Interviewer: The target is a TrkA-C domain protein from Methanomicrobiaceae.

Target sequence: MPGIGTKYELDTEKGDRVSIIYMEGEGVQLYVRSGSGDYCSADLTPPEARRIGNVLTGAILETDEEEICMVFSSFADLKVKMHTFKLGDRTSGKTIGDLNIRSSTGVTVVAVSRKGQSIFNPSPSFRFETNDSVLVIGNAEQMKRFEEEFVR

Starting minibinder: GKRKIELHFLFEEQEPGRVRVRITDEKGKVRVIILPAKPGFKIKDQDDIAELVLDNRFDIQQTIREMLQ

Computed backbone of the complex, before any changes:
Amino acid sequence: MPGIGTKYELDTEKGDRVSIIYMEGEGVQLYVRSGSGDYCSADLTPPEARRIGNVLTGAILETDEEEICMVFSSFADLKVKMHTFKLGDRTSGKTIGDLNIRSSTGVTVVAVSRKGQSIFNPSPSFRFETNDSVLVIGNAEQMKRFEEEFVR
Amino acid sequence: GKRKIELHFLFEEQEPGRVRVRITDEKGKVRVIILPAKPGFKIKDQDDIAELVLDNRFDIQQTIREMLQ
């Protein structure tokens, strides 16, 4: 039904209230009440809501429109890439340790994003699910090997 | 599919407590940012870069967004 929204509310430990209303197809209404005061509100488009969510959760390189690769160069000829990949069935149900990612490719898993939540520096016991987004770092050869072995 | 974009991060200076980074996109647009770092932090390998990025993820994310607008 157009116009029907899903409401989420949070009372913060410091006595404030945040209310979020998702309106199918129309984005997000954000309401904030400081203490016992009146609500302040904003209407957010879906891209704006996604951008704010990424800032709040610290998600890196996750956008709907772009695939971003960061290439880092240092004084000591260190040259590495940081890139996000979407994982599928190959890795589902297996842990970072089970897959021997670091030892077999040299790539480090920096973060995993699942349903809008980020896990940073995941342990070797972290278990992947289909559709996880993984942020990884390694040189060009390592990155190519990682993609070939675990993403494609 | 998604548009592919490559951003180049060149570490220009590292002094106690901060790292100066030049970020260049494929069109030659440049942003220079200063990232705070823990005392004793030194970039030696990819794990150090990952630490720096995670510690500064909000500033880096905002800078990338501004460059891509």
């Amino acid at each position: 039904m157009p116009g029907i929204g899903t409401k989420y509310e949070l009372d913060t430990e410091k006595g404030d209230r945040v209310s979020i209303i998702y309106m199918e197809g129309e984005g997000v209404q954000l309401y904030v009440r400081s203490g016992s005061g009146d609500y302040c509100s904003a209407d957010l488009t879906p891209p704006e809501a996604r951008r704010i969510g990424n800032v709040l959760t610290g998600a890196i390189l996750e956008t709907d429109e772009e695939e971003i690769c960061m290439v880092f160069s240092s004084f000591a000829d260190l040259k590495v890439k940081m890139h996000t990949f979407k994982l599928g069935d190959r890795t589902s149900g297996k842990t970072i340790g089970d897959l021997n990612i670091r030892s077999s490719t040299g790539v480090t898993v920096v973060a995993v994003s699942r349903k809008g939540q980020s896990i940073f520096n995941p342990s070797p016991s972290f278990r992947f699910e289909t559709n996880d987004s993984v942020l990884v770092i390694g040189n060009a050869e390592q990155m190519k090997r990682f993609e070939e072995e675990f993403v494609r | 599919g998604k548009r592919k974009i490559e951003l180049h991060f060149l570490f220009e200076e590292q002094e106690p407590g901060r790292v100066r980074v030049r970020i260049t996109d494929e069109k030659g647009k440049v942003r220079v940012i200063i990232l705070p770092a823990k005392p004793g932090f030194k970039i030696k390998d990819q794990d150090d870069i990952a630490e720096l990025v995670l510690d500064n993820r909000f500033d880096i994310q905002q800078t990338i967004r501004e460059m891509l607008q």

Every structure and binding outcome discussed here is a computational prediction, not a measurement.

The first step is L7P, F9A and E13T. What do the old residues touch?

Designer: Binder Leu7 and Phe9 form backbone hydrogen bonds with the target strand at Cys69, Val71 and Ser73. Phe9 also rests against target Met70 and Phe72, while Glu13 grazes Phe75. The predicted effect is strongly negative, with no reliable placement of the binder. Proline lacks a backbone NH and alanine lacks the ring, so either could undermine the pairing.

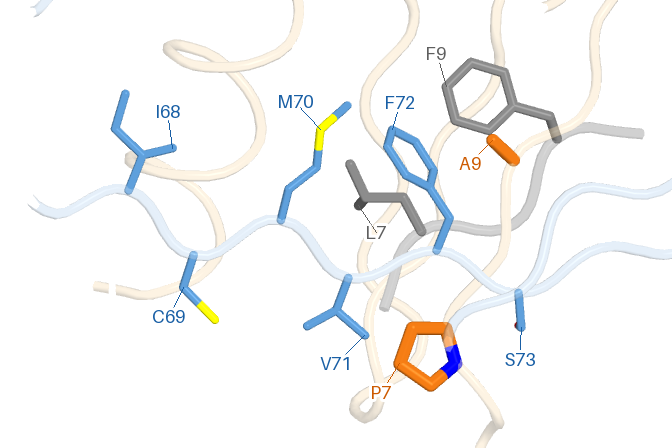
F9A and L7P beside target Ile68 to Ser73, with old side chains gray, new ones orange and target residues blue. Only one of the repeated predictions is pictured each time, with dashes for its possible hydrogen bonds; the discussion ignores those that don't recur across predictions.

Interviewer: What about E13D, A50W and I60L?

Designer: Binder Ala50, in the helix, sits against target Val110; Glu13 and Ile60 only brush Phe75 and Met70. Predicted affinity is far lower, and no dependable complex emerges. Tryptophan may be too bulky here. The starting design remains the parent, the best so far.

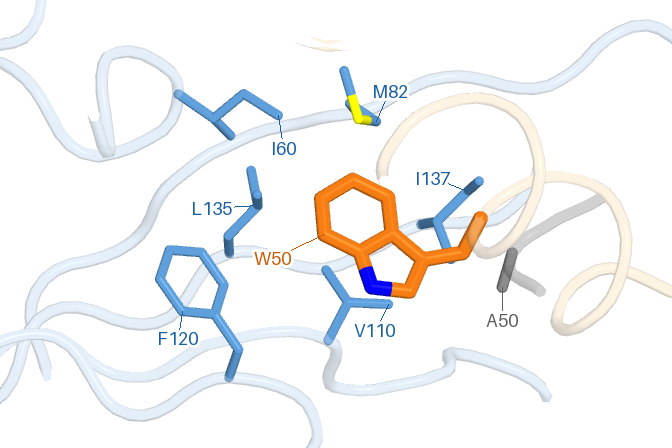
A50W near target Val110, Phe120 and Ile137.

Interviewer: And E6V, H8T, V53L and Q62E?

Designer: Binder Glu6 and His8 lean on target Val71, Val53 meets Phe72 and Met82, and Gln62 has no lasting partner. This variant is far inferior by the score. Leu53 keeps both partners, but the smaller strand residues hardly reach Val71, and binder Lys2 loses its hydrogen bond to target Thr63. Looser strand contact may contribute.

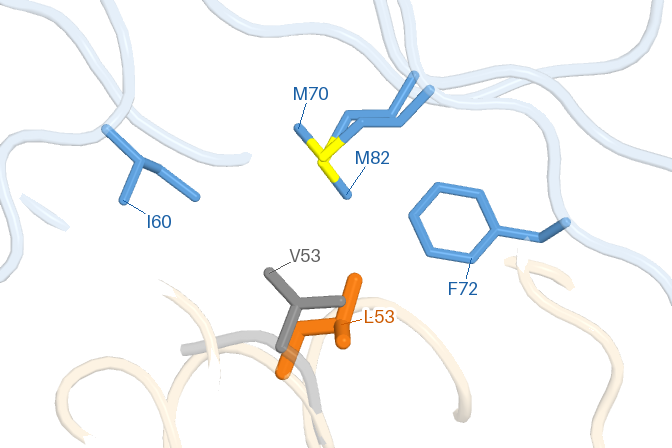
V53L beside target Phe72 and Met82.

Interviewer: Next come L7I, F11L, Q61R and Q62N.

Designer: Binder Leu7 and Phe11 pair with the target strand, Phe11 also touching Phe72 and Ser74. Gln61 bonds to the backbone of target Ala59, and Gln62 is free. The design is expected to be a stronger binder and becomes the parent, carrying all four replacements. The pairing holds, Leu11 retains target Phe72, Arg61 bonds to the backbone of Glu62, and binder Glu12 gains Phe75. Arginine's reach may suit this target loop, though no replacement is tested alone.

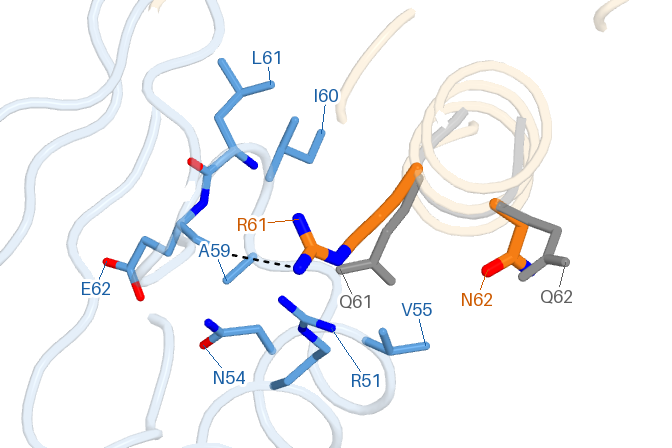
Q61R and Q62N near target Ala59 to Glu62.

Interviewer: How do I5K, I49L, L54I and R57D fare?

Designer: Binder Ile5 lies against target Glu66; Ile49 against Phe72, Leu78 and Ile137; Leu54 against Val110 and Phe120; and Arg57 against Ile60 and Phe120. Predicted affinity drops sharply. Lys5 keeps only its backbone bonds, Leu49 trades target Leu78 for Val80, and Asp57 loses Phe120. Aspartate is probably too short and polar to cover that ring.

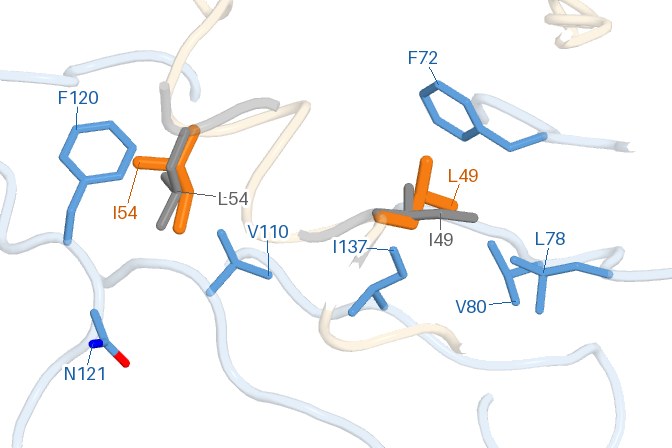
I49L and L54I among target Phe72, Leu78, Val80, Val110 and Phe120.

Interviewer: What happens with R3F, F9L, F58M and I64L?

Designer: Binder Arg3 forms a salt bridge with target Glu66, Phe9 covers Met70 and Phe72, Phe58 meets Val55 and Thr57, and Ile64 touches Met70. The predicted effect is heavily negative, leaving the binder's position uncertain. Losing both the charge pair and the Phe9 ring is a plausible cause.

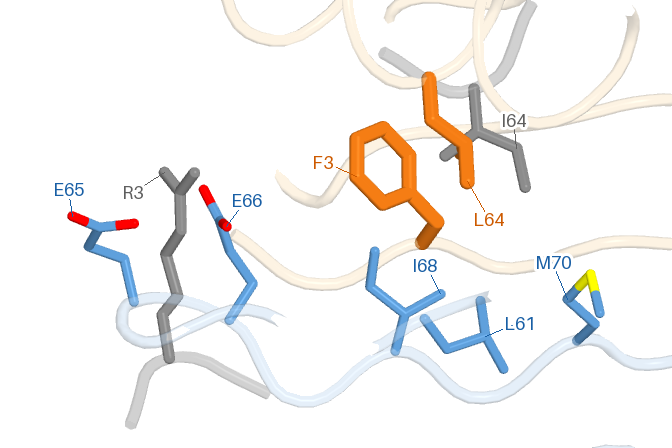
R3F and I64L, laid onto the parent's pose, near target Glu66 and Met70.

Interviewer: Then Q46K, F58Y and R65F?

Designer: Binder Gln46 hydrogen-bonds to target Thr108 and the backbones of Gly106 and Ile137. Phe58 contacts Val55 and Thr57, and Arg65 skims Glu62 and Thr63. A much weaker binder is expected, with no trustworthy binding mode. Glutamine's amide both donates and accepts hydrogen bonds, which lysine probably cannot imitate.

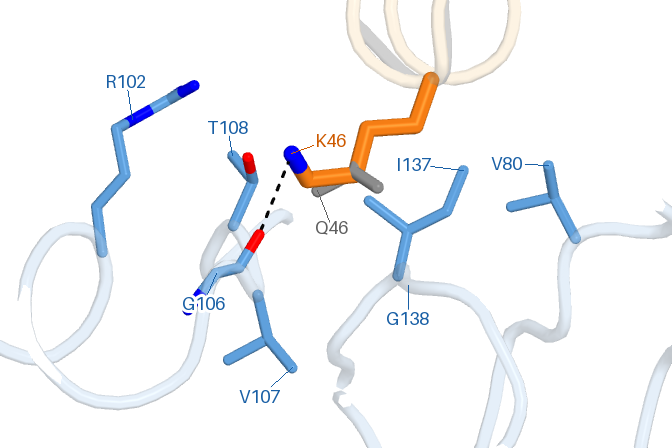
Q46K beside target Gly106, Thr108 and Ile137.

Interviewer: What of I5N, E6A, L11V and R61K?

Designer: Binder Ile5 touches target Glu66, Glu6 meets Val71 and forms a salt bridge with Lys81, Leu11 touches Phe72, and Arg61 bonds to Glu62. By the score, the result is greatly inferior. Asn5 bonds to target Glu66, but binder residues 3 and 5 lose backbone pairing, suggesting a frayed strand. Val11 also lets go of target Phe72, and Lys61 merely rests on Ala59 and Ile60.

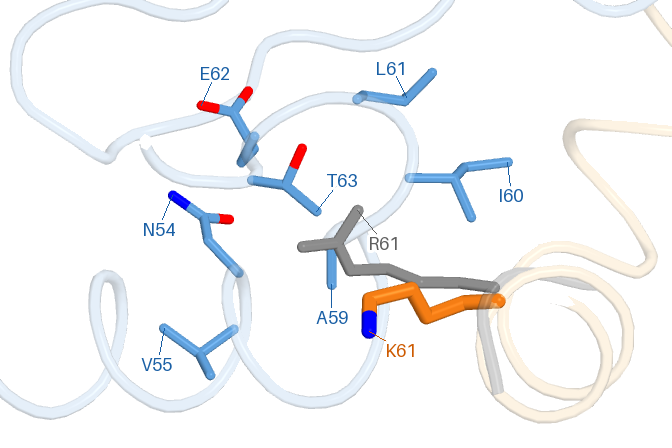
R61K near target Ala59, Ile60 and Glu62.

Interviewer: And L11Q, L54M and R57Q?

Designer: Binder Leu11 contacts target Phe72, while Leu54 and Arg57 share Phe120. Predicted affinity is much lower. The binder shifts, Gln11 has no stable contact, and Met54 exchanges target Phe120 for Asn121. Gln57 gains a bond to the Val110 backbone, which apparently does not offset the lost hydrophobic contact.

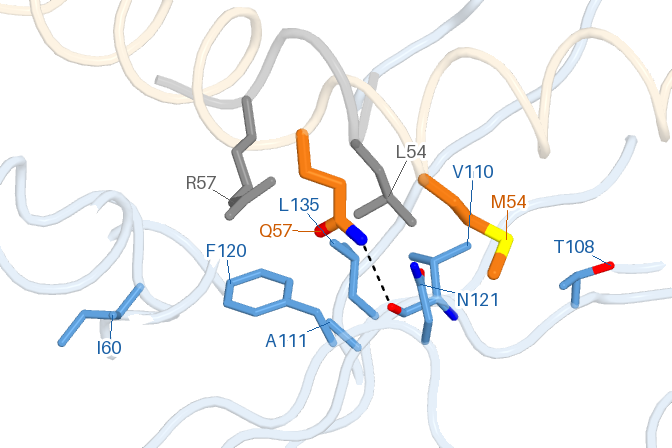
R57Q and L54M near target Val110, Phe120 and Asn121.

Interviewer: What do R3K, K44R and F58A do?

Designer: Binder Arg3 pairs with target Glu66, Lys44 grazes Leu78, and Phe58 covers Val55 and Thr57. The predicted effect is negative. Lys3 keeps its backbone bonds but not the salt bridge, and Ala58 has just a backbone bond to target Asn54. Arginine's broad charged tip may engage Glu66 more readily.

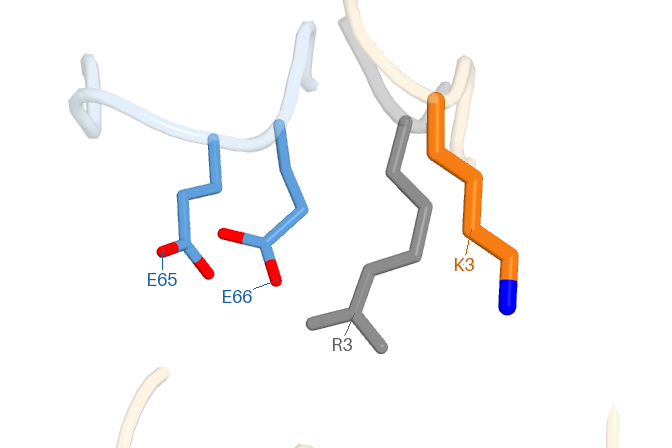
R3K beside target Glu65 and Glu66.

Interviewer: Suppose F58A comes with E12F and I64V.

Designer: Besides the Phe58 contacts, binder Glu12 touches target Phe75 and Ile64 touches Met70. This is expected to be a weaker binder. Phe12 keeps its partner, but Ala58 and Val64 have no persistent contact, so shortening them probably costs interface area.

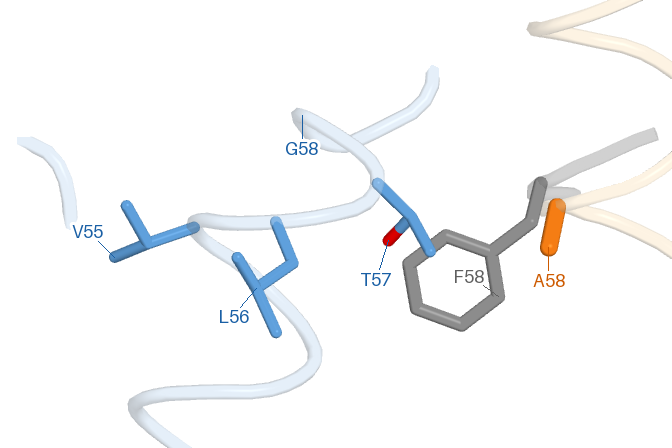
F58A near target Val55 and Thr57.

Interviewer: How about K2S, Q46L and F58E?

Designer: Binder Lys2 bonds to the target Thr63 backbone and lies along Asp64, Glu65 and Glu66. Gln46 holds its hydrogen-bond network, and Phe58 meets Val55 and Thr57. Predicted affinity falls steeply, and no convincing complex forms. Leucine cannot make glutamine's side-chain bonds, and serine removes a charge suited to that acidic stretch; either may matter.

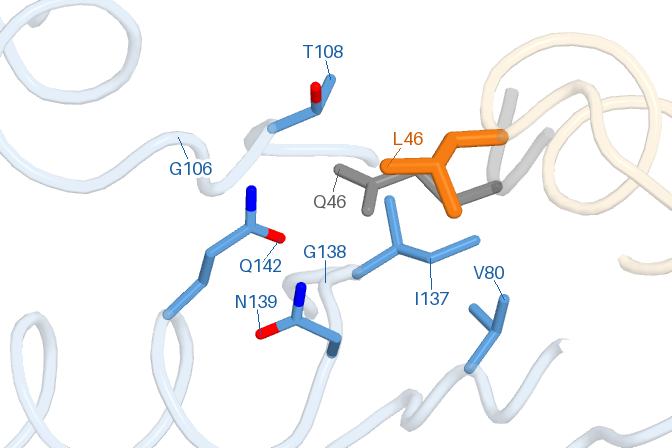
Q46L near target Gly106, Thr108 and Ile137.

Interviewer: And K4L, I5V and R61I?

Designer: Binder Lys4 and Ile5 touch target Glu67 and Glu66, and Arg61 bonds to Glu62. The variant is far inferior by the score. Both strand contacts survive, while Ile61 loses the bond and settles on target Ile60 and Phe120. Binder Arg57 loses Ile60 and Ala50 loses Val110, hinting at a disturbed helix.

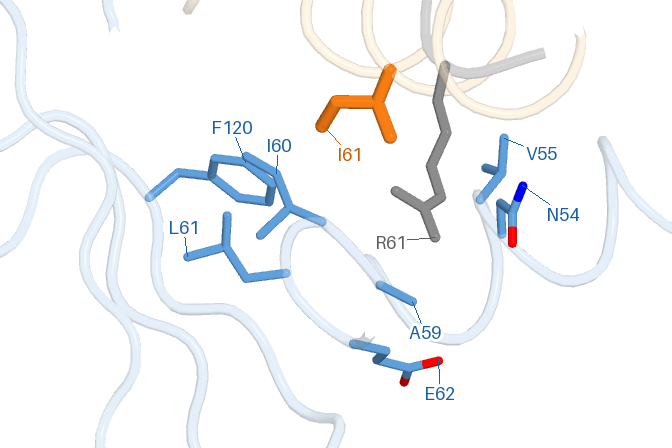
R61I near target Ile60, Glu62 and Phe120.

Interviewer: What follows from K4H, A50L, R61K and I64L?

Designer: The old binder residues meet target Glu67, Val110, Glu62 and Met70, respectively. The predicted effect is strongly negative. Leu50 and Leu64 keep their partners, His4 nearly disengages, and Lys61 bonds to target Ala59. Binder Gln46 and Asp47 lose bonds to target Ile137 and Thr108, perhaps because Leu50 props the helix away.

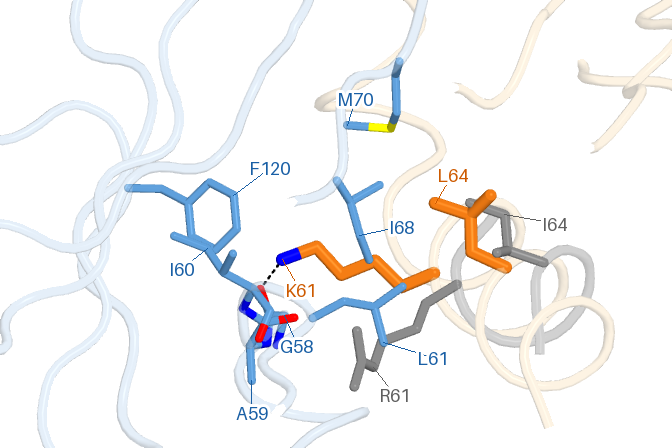
R61K and I64L near target Ala59, Ile60 and Met70.

Interviewer: What about E6Q, V53Y and F58Y?

Designer: Binder Glu6 engages target Val71 and Lys81, Val53 touches Phe72 and Met82, and Phe58 touches Val55 and Thr57. This design is superior by the score, and all three replacements enter the parent. Gln6 makes only glancing contact, but Tyr53 spans target Met70, Met82 and Leu135, possibly filling that hydrophobic patch better. Binder Tyr58 and Arg57 form backbone bonds with target Asn54, and Asn56 bonds to Arg50. The credit cannot be divided.

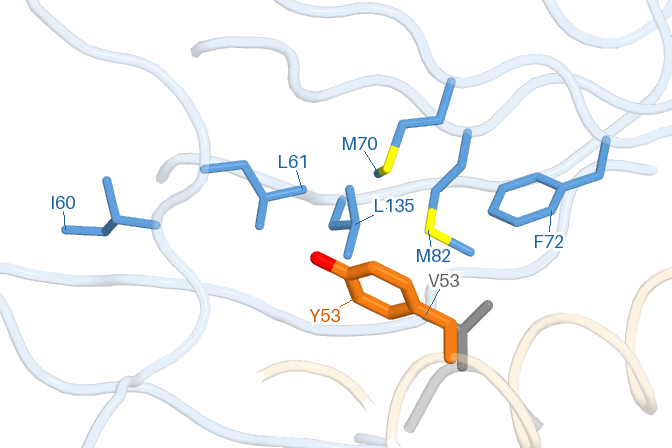
V53Y among target Met70, Phe72, Met82 and Leu135.

Interviewer: And A50L, Y53L and R57F?

Designer: Binder Ala50 meets target Val110, Tyr53 spans its patch, and Arg57 contacts Asn54 and Phe120. Predicted affinity is far lower. Leu50 moves to target Thr108 and Ile137, Leu53 loses Met82 and Leu135, and Phe57 touches Val110, Phe120 and Leu135 but gives up Asn54. The helix seems to sit differently.

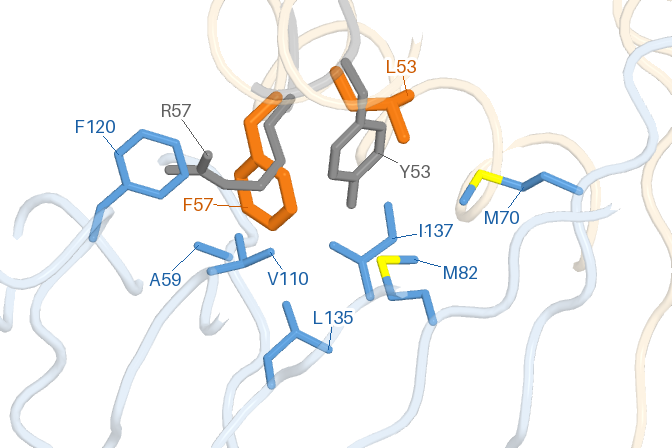
R57F and Y53L near target Met70, Val110, Phe120 and Leu135, with the old binder laid onto the new pose.

Interviewer: Which design is best overall?

Designer: The one carrying E6Q, L7I, F11L, V53Y, F58Y, Q61R and Q62N. It is far superior to the start by the score, with a confidently predicted interface.

Its sequence: GKRKIQIHFLLEEQEPGRVRVRITDEKGKVRVIILPAKPGFKIKDQDDIAELYLDNRYDIRNTIREMLQ

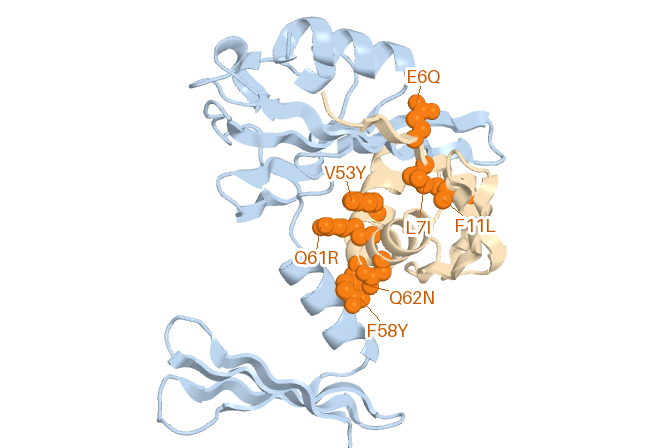
The final complex, target pale blue and binder pale orange, with side chains that differ from the start as orange spheres.

Interviewer: What does this target want from a binder?

Designer: Replacements always come in groups, so single-position preferences are inferences. The predictions favor an unbroken binder strand paired with target Glu65 to Ser73, with Lys2 and Arg3 beside the acidic residues and hydrophobic Ile5, Phe9 and Leu11 along it.

On the binder helix, they favor Gln46 and Asp47 bonding around target Thr108, a small Ala50 against Val110, and Ile49, Tyr53, Leu54 and Ile64 covering hydrophobic surface. They also favor long arginines at 57 and 61 and an aromatic residue at 58.

They disfavor proline in the strand, bulk at 50, loss of the amide at 46, polar residues at 5 or 11, and shortened side chains at 9, 57 or 58.